# A nanobody against a putative pre-16S rRNA nuclease

The nanobody covers a largely helical surface of a putative pre-16S rRNA nuclease from Chloroflexota. A helix near the target's C-terminus exposes a hydrophobic strip, with acidic residues and a lysine- and arginine-rich loop nearby.

Target sequence: MSGRILAVDPGEKRIGLAISDETACIANPLGVVTHTARDADAQTVAQIAAENQAARIIVGQALDASGEVGPAARKAQRFADALRLHTDLPVELWDESGSTKAAQSARREMGVSRKKRSGHLDDLAAAIILQTYLDAKHD

Starting nanobody: QLQLVESGGGLVQAGGSLRLSCTASGSLFLMGWFRQGPGKEREFVAVIIKSGPFTYYVDSVKGRFTISRDNAKNTLYLQMNSLKSEDTAVYYCAANNQPHVGDIEYWGKGTRVTVSS

In silico complex, binder last:
Amino acid sequence: MSGRILAVDPGEKRIGLAISDETACIANPLGVVTHTARDADAQTVAQIAAENQAARIIVGQALDASGEVGPAARKAQRFADALRLHTDLPVELWDESGSTKAAQSARREMGVSRKKRSGHLDDLAAAIILQTYLDAKHD
Amino acid sequence: QLQLVESGGGLVQAGGSLRLSCTASGSLFLMGWFRQGPGKEREFVAVIIKSGPFTYYVDSVKGRFTISRDNAKNTLYLQMNSLKSEDTAVYYCAANNQPHVGDIEYWGKGTRVTVSS
């Protein structure tokens, strides 16, 4: 089965979107939606999925440093649930780290990090998330 | 403690080429290049992920710059061809454990590239 896959990175201020080709091999940034409210955002994303003929939606999920579901992962779960109310498309959560064990080890070793915002790259983040999903699917 | 050390910057004439290197003390999910020109904000240039062939470039360098990595040496490269004066900047190696390129965790100290006309 093939078809376009829409990826969602549900950030605090902005929601990043990416879309695959019809063969589900290559991810591309699609755009950014300014966060307002979960249900309204879910409606907007569902509409974008339909407009781009997506066959599936994935929602990036950030696990905490121990590999467990924390506040960010629960936010992604709630967004996925809201999406399911607004679309008949399959909605799947995906661990956005891509290599959970190695990423968890590095985070624990570094302790508290200071993140530095670099502007409007949220759709690129969604594309990276989508590409890790596509690569794992072809594995 | 992750360390990122850039090298390869310098003075080059417009139309010329340079190859930047970044040696990392460890391997991370993604690595990339950012740059900051005189009086400008730091901007994204290119990114590559560890697990696949995914690369992505800002439009202004697409077709001129090539990002690559040597996993055996933990080294990131940026091949810069057809350089223009607007490419003059301090170039920073960047690395993340996560896909959020807007929230870079680790930065190098930078290497200066000056493109003269």
């Amino acid at each position: 089965m093939s078809g376009r896959i829409l990826a969602v990175d549900p950030g605090e201020k902005r929601i990043g979107l990416a879309i695959s080709d019809e063969t589900a091999c290559i991810a591309n940034p699609l755009g950014v939606v300014t966060h307002t409210a979960r249900d309204a955002d879910a409606q907007t994303v569902a509409q974008i999925a339909a407009e781009n003929q997506a066959a599936r939606i994935i929602v990036g999920q950030a696990l905490d440093a121990s590999g467990e579901v924390g506040p960010a992962a629960r936010k992604a779960q709630r967004f996925a649930d809201a999406l399911r109310l607004h679309t008949d498309l399959p909605v799947e959560l995906w661990d956005e780290s891509g290599s959970t064990k190695a990423a968890q080890s590095a985070r624990r070793e570094m302790g508290v990090s200071r993140k530095k915002r670099s502007g409007h790259l949220d759709d690129l983040a969604a594309a990276i998330i989508l590409q890790t999903y596509l690569d794992a699917k072809h594995d | 403690q992750l360390q990122l050390v850039e090298s390869g910057g310098g003075l080059v004439q417009a139309g010329g080429s340079l190859r930047l290197s970044c040696t990392a003390s460890g391997s991370l999910f993604l690595m990339g290049w950012f740059r900051q020109g005189p009086g400008k904000e730091r901007e994204f240039v290119a990114v590559i992920i560890k697990s696949g062939p995914f690369t992505y470039y800002v439009d202004s360098v697409k077709g001129r710059f090539t990002i690559s990595r040597d996993n055996a040496k933990n080294t990131l490269y940026l091949q810069m061809n057809s350089l223009k004066s607007e490419d003059t900047a301090v170039y920073y190696c960047a690395a993340n454990n996560q896909p959020h390129v807007g929230d870079i965790e680790y930065w190098g100290k930078g290497t200066r590239v000056t493109v003269s006309s």

All structures and binding effects here are computed; none is measured. Numbering runs sequentially along each chain, without an antibody scheme.

At the start, binder Phe29, Phe44, Phe54, Tyr56, Pro99 and Val101 together cover target Leu121, Leu124 and Ile128. Each round mutates the working design, the best variant so far, and is judged against it.

## The CDR1 and CDR3 loops

Round 1 changes phenylalanine 29 to serine and aspartate 103 to tryptophan. Phe29 rests on target Gly98, Ile128 and Thr132, while Asp103 grazes target Lys115. Basically, the pair pushes predicted binding sharply downward. No reliable pose emerges. Losing the ring at 29 or adding bulk at 103 could each be responsible.

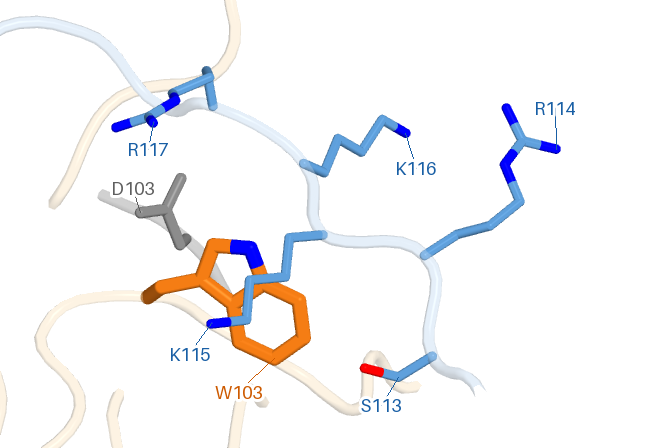
Aspartate 103 to tryptophan, overlaid on the earlier pose near target Ser113 to Arg117, with the old side chain gray, the new one orange and target residues blue. Only one of the repeated predictions is pictured each time, with dashes for its possible hydrogen bonds; a bond that most other predictions lack is treated as absent in the text.

Round 2 changes histidine 100 to threonine, replacing a CDR3 residue that hydrogen-bonds to target Asp9. The model suggests that this leaves affinity far lower than before. The variant cannot be placed with confidence, plausibly because threonine is too short to reach the carboxylate.

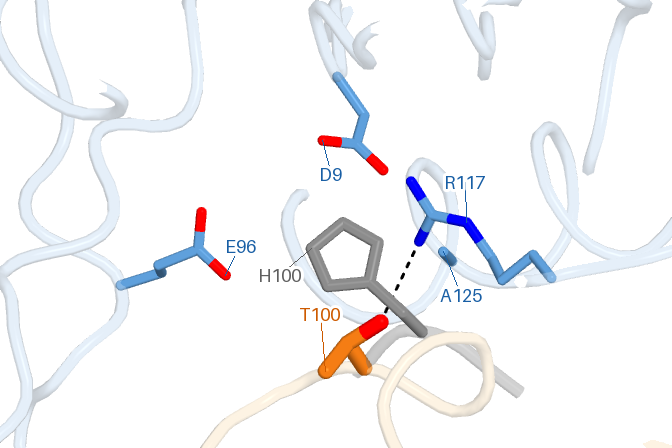
Histidine 100 to threonine, with target Asp9, Glu96, Arg117 and Ala125.

Round 3 changes asparagine 97 to leucine and glycine 102 to threonine. Asn97 lies against target Ala103, and Gly102 skims target Lys116, Arg117 and Leu121. The variant is predicted to be strongly affinity-lowering. Its pose is uncertain. A branched residue may restrict a turn that glycine allows, but this round cannot separate the mutations.

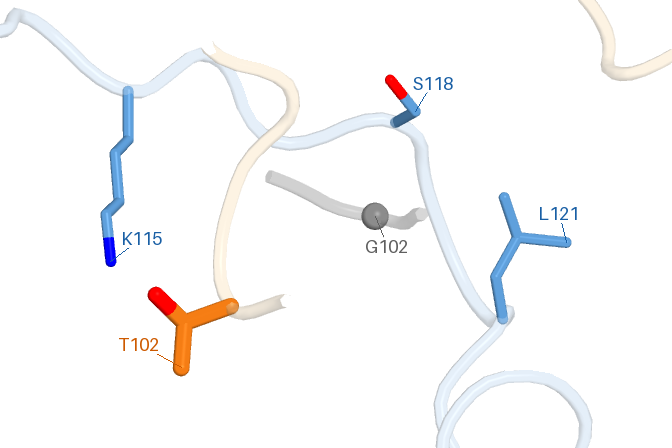
Glycine 102 to threonine, overlaid on the earlier pose near target Lys115, Ser118 and Leu121.

Round 4 changes leucine 28 to alanine, at a CDR1 position with no consistent target contact. Should it be adopted, the target is expected to be held far more weakly. No dependable pose results, and the contacts do not explain the loss. Leu28 may support the loop that presents binder Phe29.

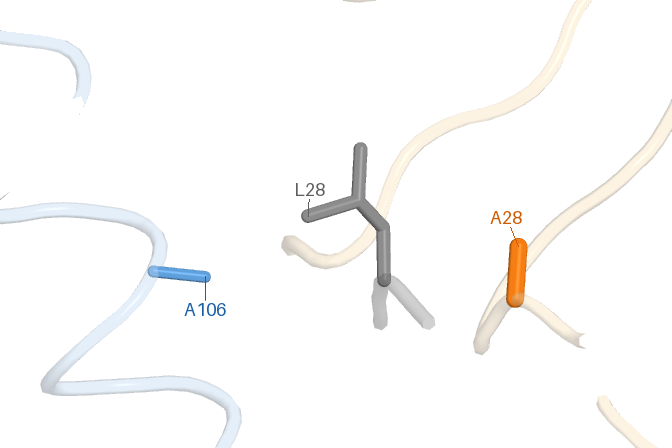
Leucine 28 to alanine, with target Ala106.

Round 5 changes histidine 100 to lysine and glycine 102 to leucine. His100 bonds to target Asp9, and Gly102 brushes the target's basic loop. With both mutations, the nanobody is predicted to be a poorer binder than the working design. Its placement is unresolved. A positive charge might suit Asp9, but it appears insufficient, at least alongside a bulky residue at 102.

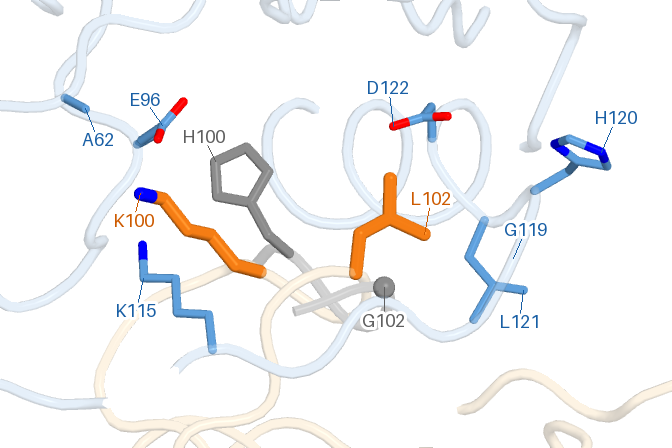
Histidine 100 to lysine and glycine 102 to leucine, overlaid on the earlier pose near target Glu96, Lys115, Leu121 and Asp122.

Round 6 changes glutamine 98 to glycine. The glutamine makes only glancing contact with target Glu96 and Arg107. This variant is a keeper, predicted to bind better, and becomes the working design. The pose shifts: the new glycine lightly touches the target's own Gly98, and binder Asn97 leaves target Ala103. Removing a little-used side chain and freeing the backbone may let CDR3 settle more comfortably.

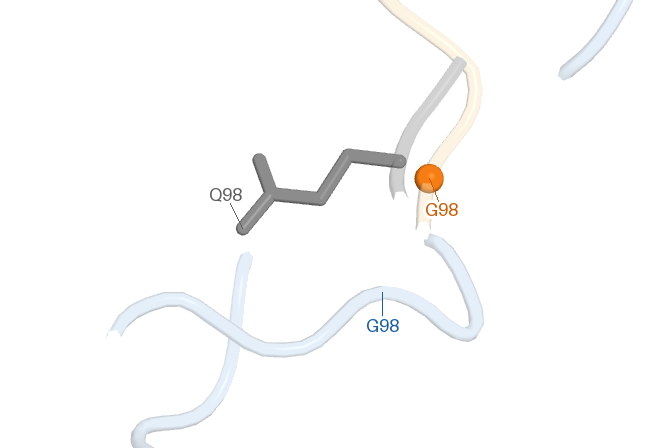
Glutamine 98 to glycine near target Gly98, with the old binder overlaid on the new pose.

## The C-terminal helix and the helix bearing Arg107

Round 7 changes proline 53 to threonine in CDR2, where the proline just reaches target Asp135. Basically, the mutation pushes predicted binding upward, and it is carried forward. Thr53 presses against Asp135 and hydrogen-bonds to it, while binder Val47 gains contact with target Leu124. The likely advantage is a hydroxyl that can donate a bond to the carboxylate, as proline cannot.

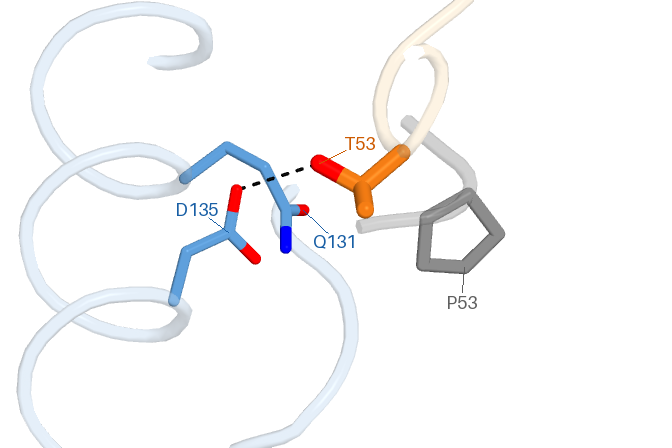
Proline 53 to threonine, with target Gln131 and Asp135.

Round 8 changes phenylalanine 29 to tyrosine and serine 51 to isoleucine. Phe29 sits on target Ile128 and Thr132, and Ser51 hydrogen-bonds to target Asp135. The model suggests that the pair leaves affinity much lower than before. Tyr29 meets target Ser97 and Ile128 and bonds to Thr132, but Ile51 scarcely reaches Asp135. Binder Thr53 also loses Asp135, and binder Ile49 loses Ile128. Depriving the carboxylate of its partners is a plausible cause, though the tyrosine may contribute.

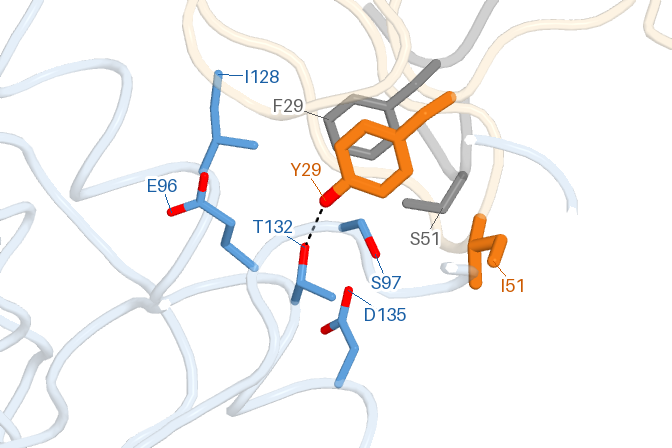
Phenylalanine 29 to tyrosine and serine 51 to isoleucine, with target Ser97, Ile128, Thr132 and Asp135.

Round 9 changes serine 51 to asparagine and asparagine 97 to leucine. Ser51 bonds to target Asp135, while Asn97 now only grazes target Met110. The variant is predicted to be affinity-enhancing, and both mutations join the working design. Asn51 keeps the Asp135 bond, and Leu97 nestles against target Ala103, Ala106 and Arg107. Binder Glu105 gains packing and a salt bridge with Arg107, while binder Val47 and His100 lose contact with target Leu124 and Ala125, respectively.

Leucine plausibly suits the alanine methyl groups and arginine's aliphatic stem, although neither mutation is tested alone. Its presence here suggests that the loss in round 3 reflects Thr102 or the earlier pose.

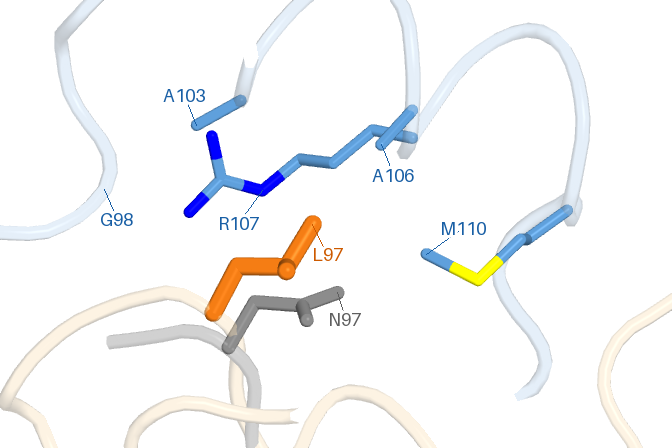
Asparagine 97 to leucine, with target Ala103, Ala106, Arg107 and Met110.

Round 10 changes tyrosine 56 to leucine and aspartate 103 to glutamine. Tyr56 covers target Pro29 and Leu124, and Asp103 sits loosely beside target Arg114, Lys116 and Arg117. Should both be adopted, the modelled hold on the target will be far weaker. No trustworthy pose is found. The loss of a broad ring, of a negative charge near the basic loop, or of both could explain it.

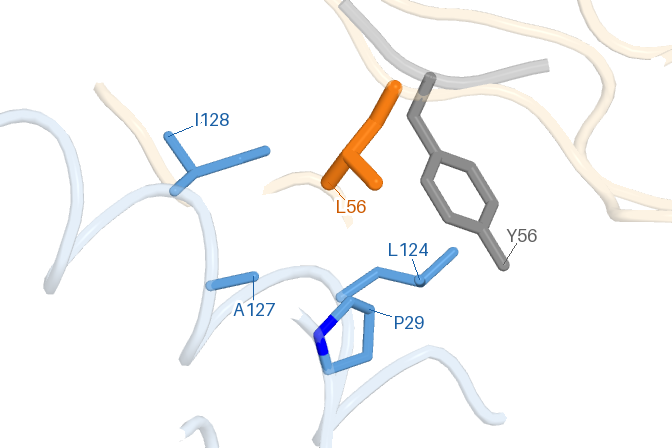
Tyrosine 56 to leucine, with target Pro29, Leu124, Ala127 and Ile128.

## The base of CDR3

Round 11 changes glutamate 105 to aspartate. Glu105 lies along target Arg107 and forms a salt bridge with it. With this mutation, the nanobody is expected to bind less well than the working design. Asp105 has no lasting target contact, although binder Val47 and His100 regain target Leu124 and Ala125. Since the charge is unchanged, the shorter reach is probably what matters.

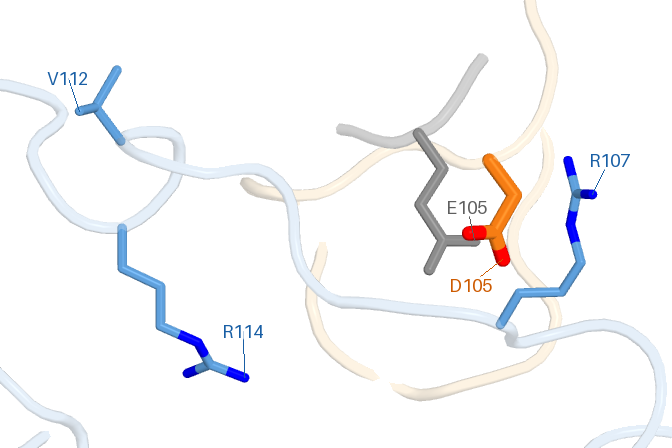
Glutamate 105 to aspartate, with target Arg107, Val112 and Arg114.

Round 12 changes isoleucine 104 to leucine. Ile104 lightly touches target Arg114 and Lys115. This variant is one to drop, with worse predicted binding. Leu104 makes no stable target contact, while binder His100 regains target Ala125. These small changes explain little; isoleucine's branching near the backbone may help shape the loop.

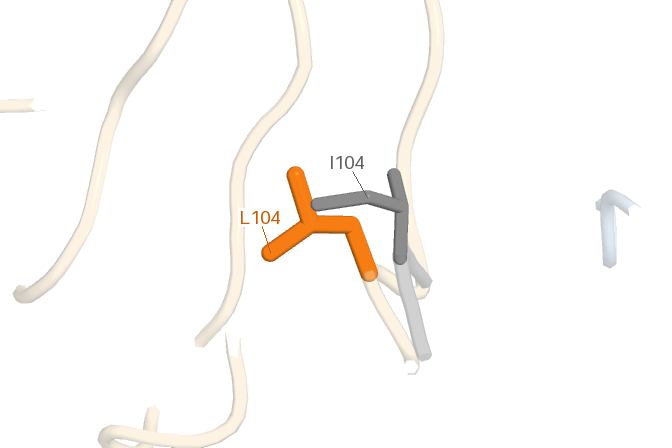
Isoleucine 104 to leucine, with no target residue close enough to draw.

Round 13 changes leucine 97 to threonine, where the leucine rests on target Ala103, Ala106 and Arg107. Basically, predicted binding stays about level, and Leu97 remains. Thr97 keeps Ala103 and Arg107 and adds a hydrogen bond to the arginine. Binder Gln1 and Gly102 gain backbone bonds to target Met110 and Ser118, respectively, and binder Glu105 shifts its packing from Arg107 to target Lys115. New polar contacts may offset the lost hydrophobic surface.

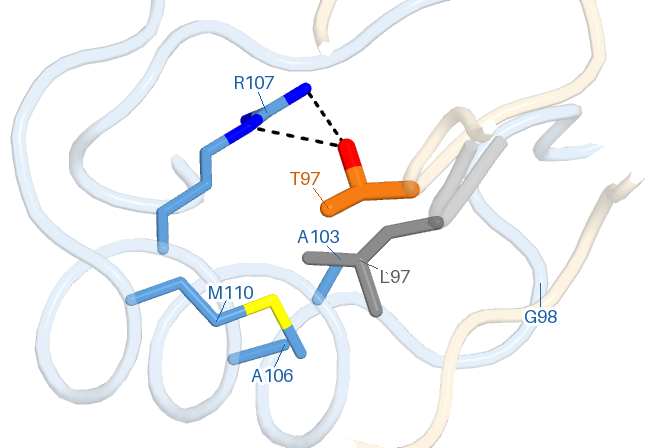
Leucine 97 to threonine, with target Ala103, Ala106, Arg107 and Met110.

## The aromatic contacts

Round 14 changes histidine 100 to tyrosine. In the working design, His100 hydrogen-bonds to both target Asp9 and Glu96. The model suggests that the mutation leaves affinity lower than before. Tyr100 bonds to Glu96 and leans on it and target Ile129, but the Asp9 bond disappears, and binder Ile49 loses target Ile128. Taken with the threonine and lysine variants, this suggests that histidine's size and geometry particularly suit the acidic site.

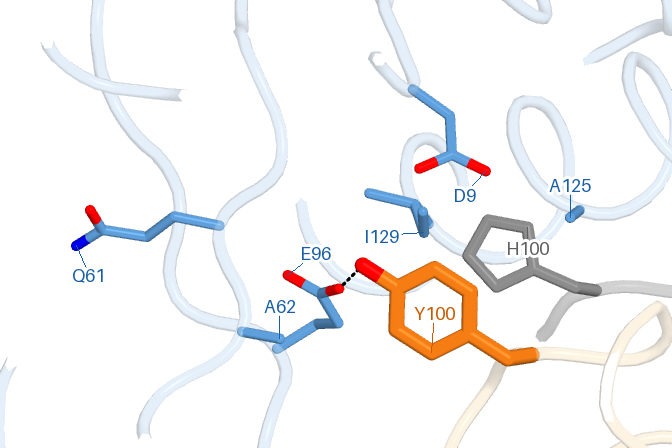
Histidine 100 to tyrosine, with target Asp9, Glu96, Ala125 and Ile129.

Round 15 changes phenylalanine 54 to tyrosine and aspartate 103 to asparagine. Phe54 spans target Leu124, Ala127, Ile128 and Gln131, while Asp103 skirts the basic loop. The variant is computed to be affinity-lowering. Tyr54 trades Ala127 for target Ala27, and binder Asn103 and Gly102 form backbone bonds with target Ser118. Binder Ile49 and Glu105 lose their packing against target Ile128 and Arg107. The hydroxyl may displace the ring, or the lost charge may weaken attraction to the loop.

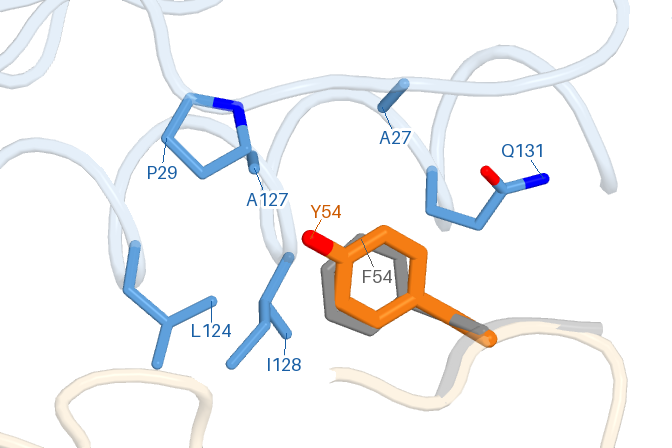
Phenylalanine 54 to tyrosine, with target Ala27, Leu124, Ala127, Ile128 and Gln131.

Round 16 changes phenylalanine 29 to histidine. Phe29 now contacts target Ser97, Ile128 and Thr132. Should this be adopted, the target is predicted to be held far more weakly. His29 bonds to Thr132 but loses the packing, and binder Val47 replaces Ile49 against Ile128. A hydrogen bond seems a poor substitute for nonpolar coverage, consistent with the serine and tyrosine variants, though both carry a second mutation.

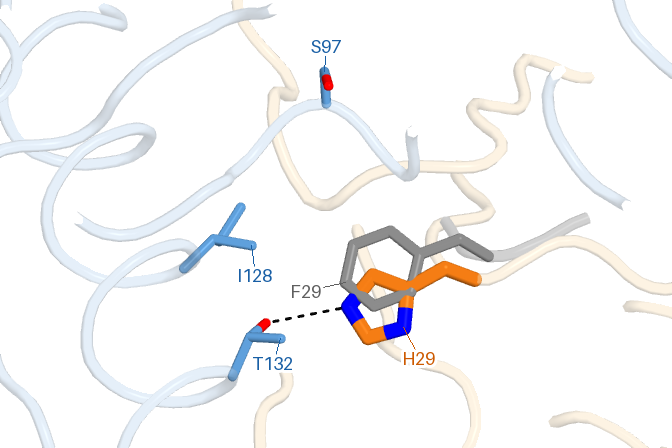
Phenylalanine 29 to histidine, with target Ser97, Ile128 and Thr132.

## The whole interface

The best design is the round 9 variant, which carries serine 51 to asparagine, proline 53 to threonine, asparagine 97 to leucine and glutamine 98 to glycine. It is predicted to bind far better than the start, with a confidently modelled interface.

Final nanobody: QLQLVESGGGLVQAGGSLRLSCTASGSLFLMGWFRQGPGKEREFVAVIIKNGTFTYYVDSVKGRFTISRDNAKNTLYLQMNSLKSEDTAVYYCAANLGPHVGDIEYWGKGTRVTVSS

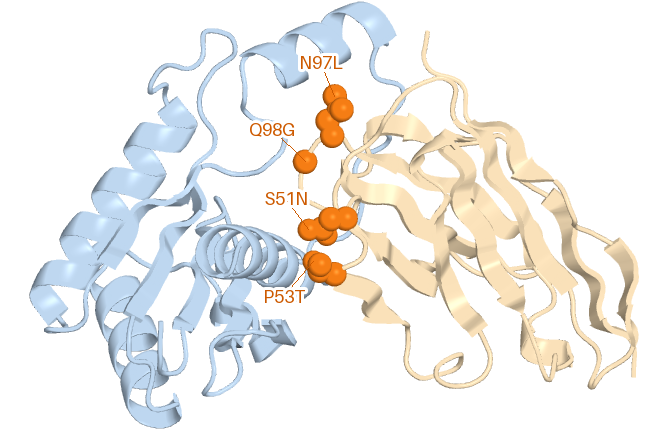
The final complex, with the target pale blue, the binder pale orange and side chains that differ from the start as orange spheres.

The predictions favor hydrophobic coverage of target Leu121, Leu124 and Ile128, supplied by rings at binder positions 29, 34, 44, 54 and 56 together with Ile49, Pro99 and Val101. Of these, only Phe29 is tested in isolation.

Around that core, they favor histidine at 100 for target Asp9 and Glu96, small hydrogen-bond donors at 51 and 53 for target Asp135, and glutamate at 105 to reach target Arg107. Glycine is preferred to glutamine at binder position 98, while 97 accepts leucine or threonine.

They argue against polar replacements for binder Phe29, shortening Glu105, and treating Leu28 or Ile104 as expendable because they make little contact. On the weaker evidence of paired mutations, they also discourage enlarging Gly102, neutralizing Asp103 or placing a hydrophobic side chain at 51.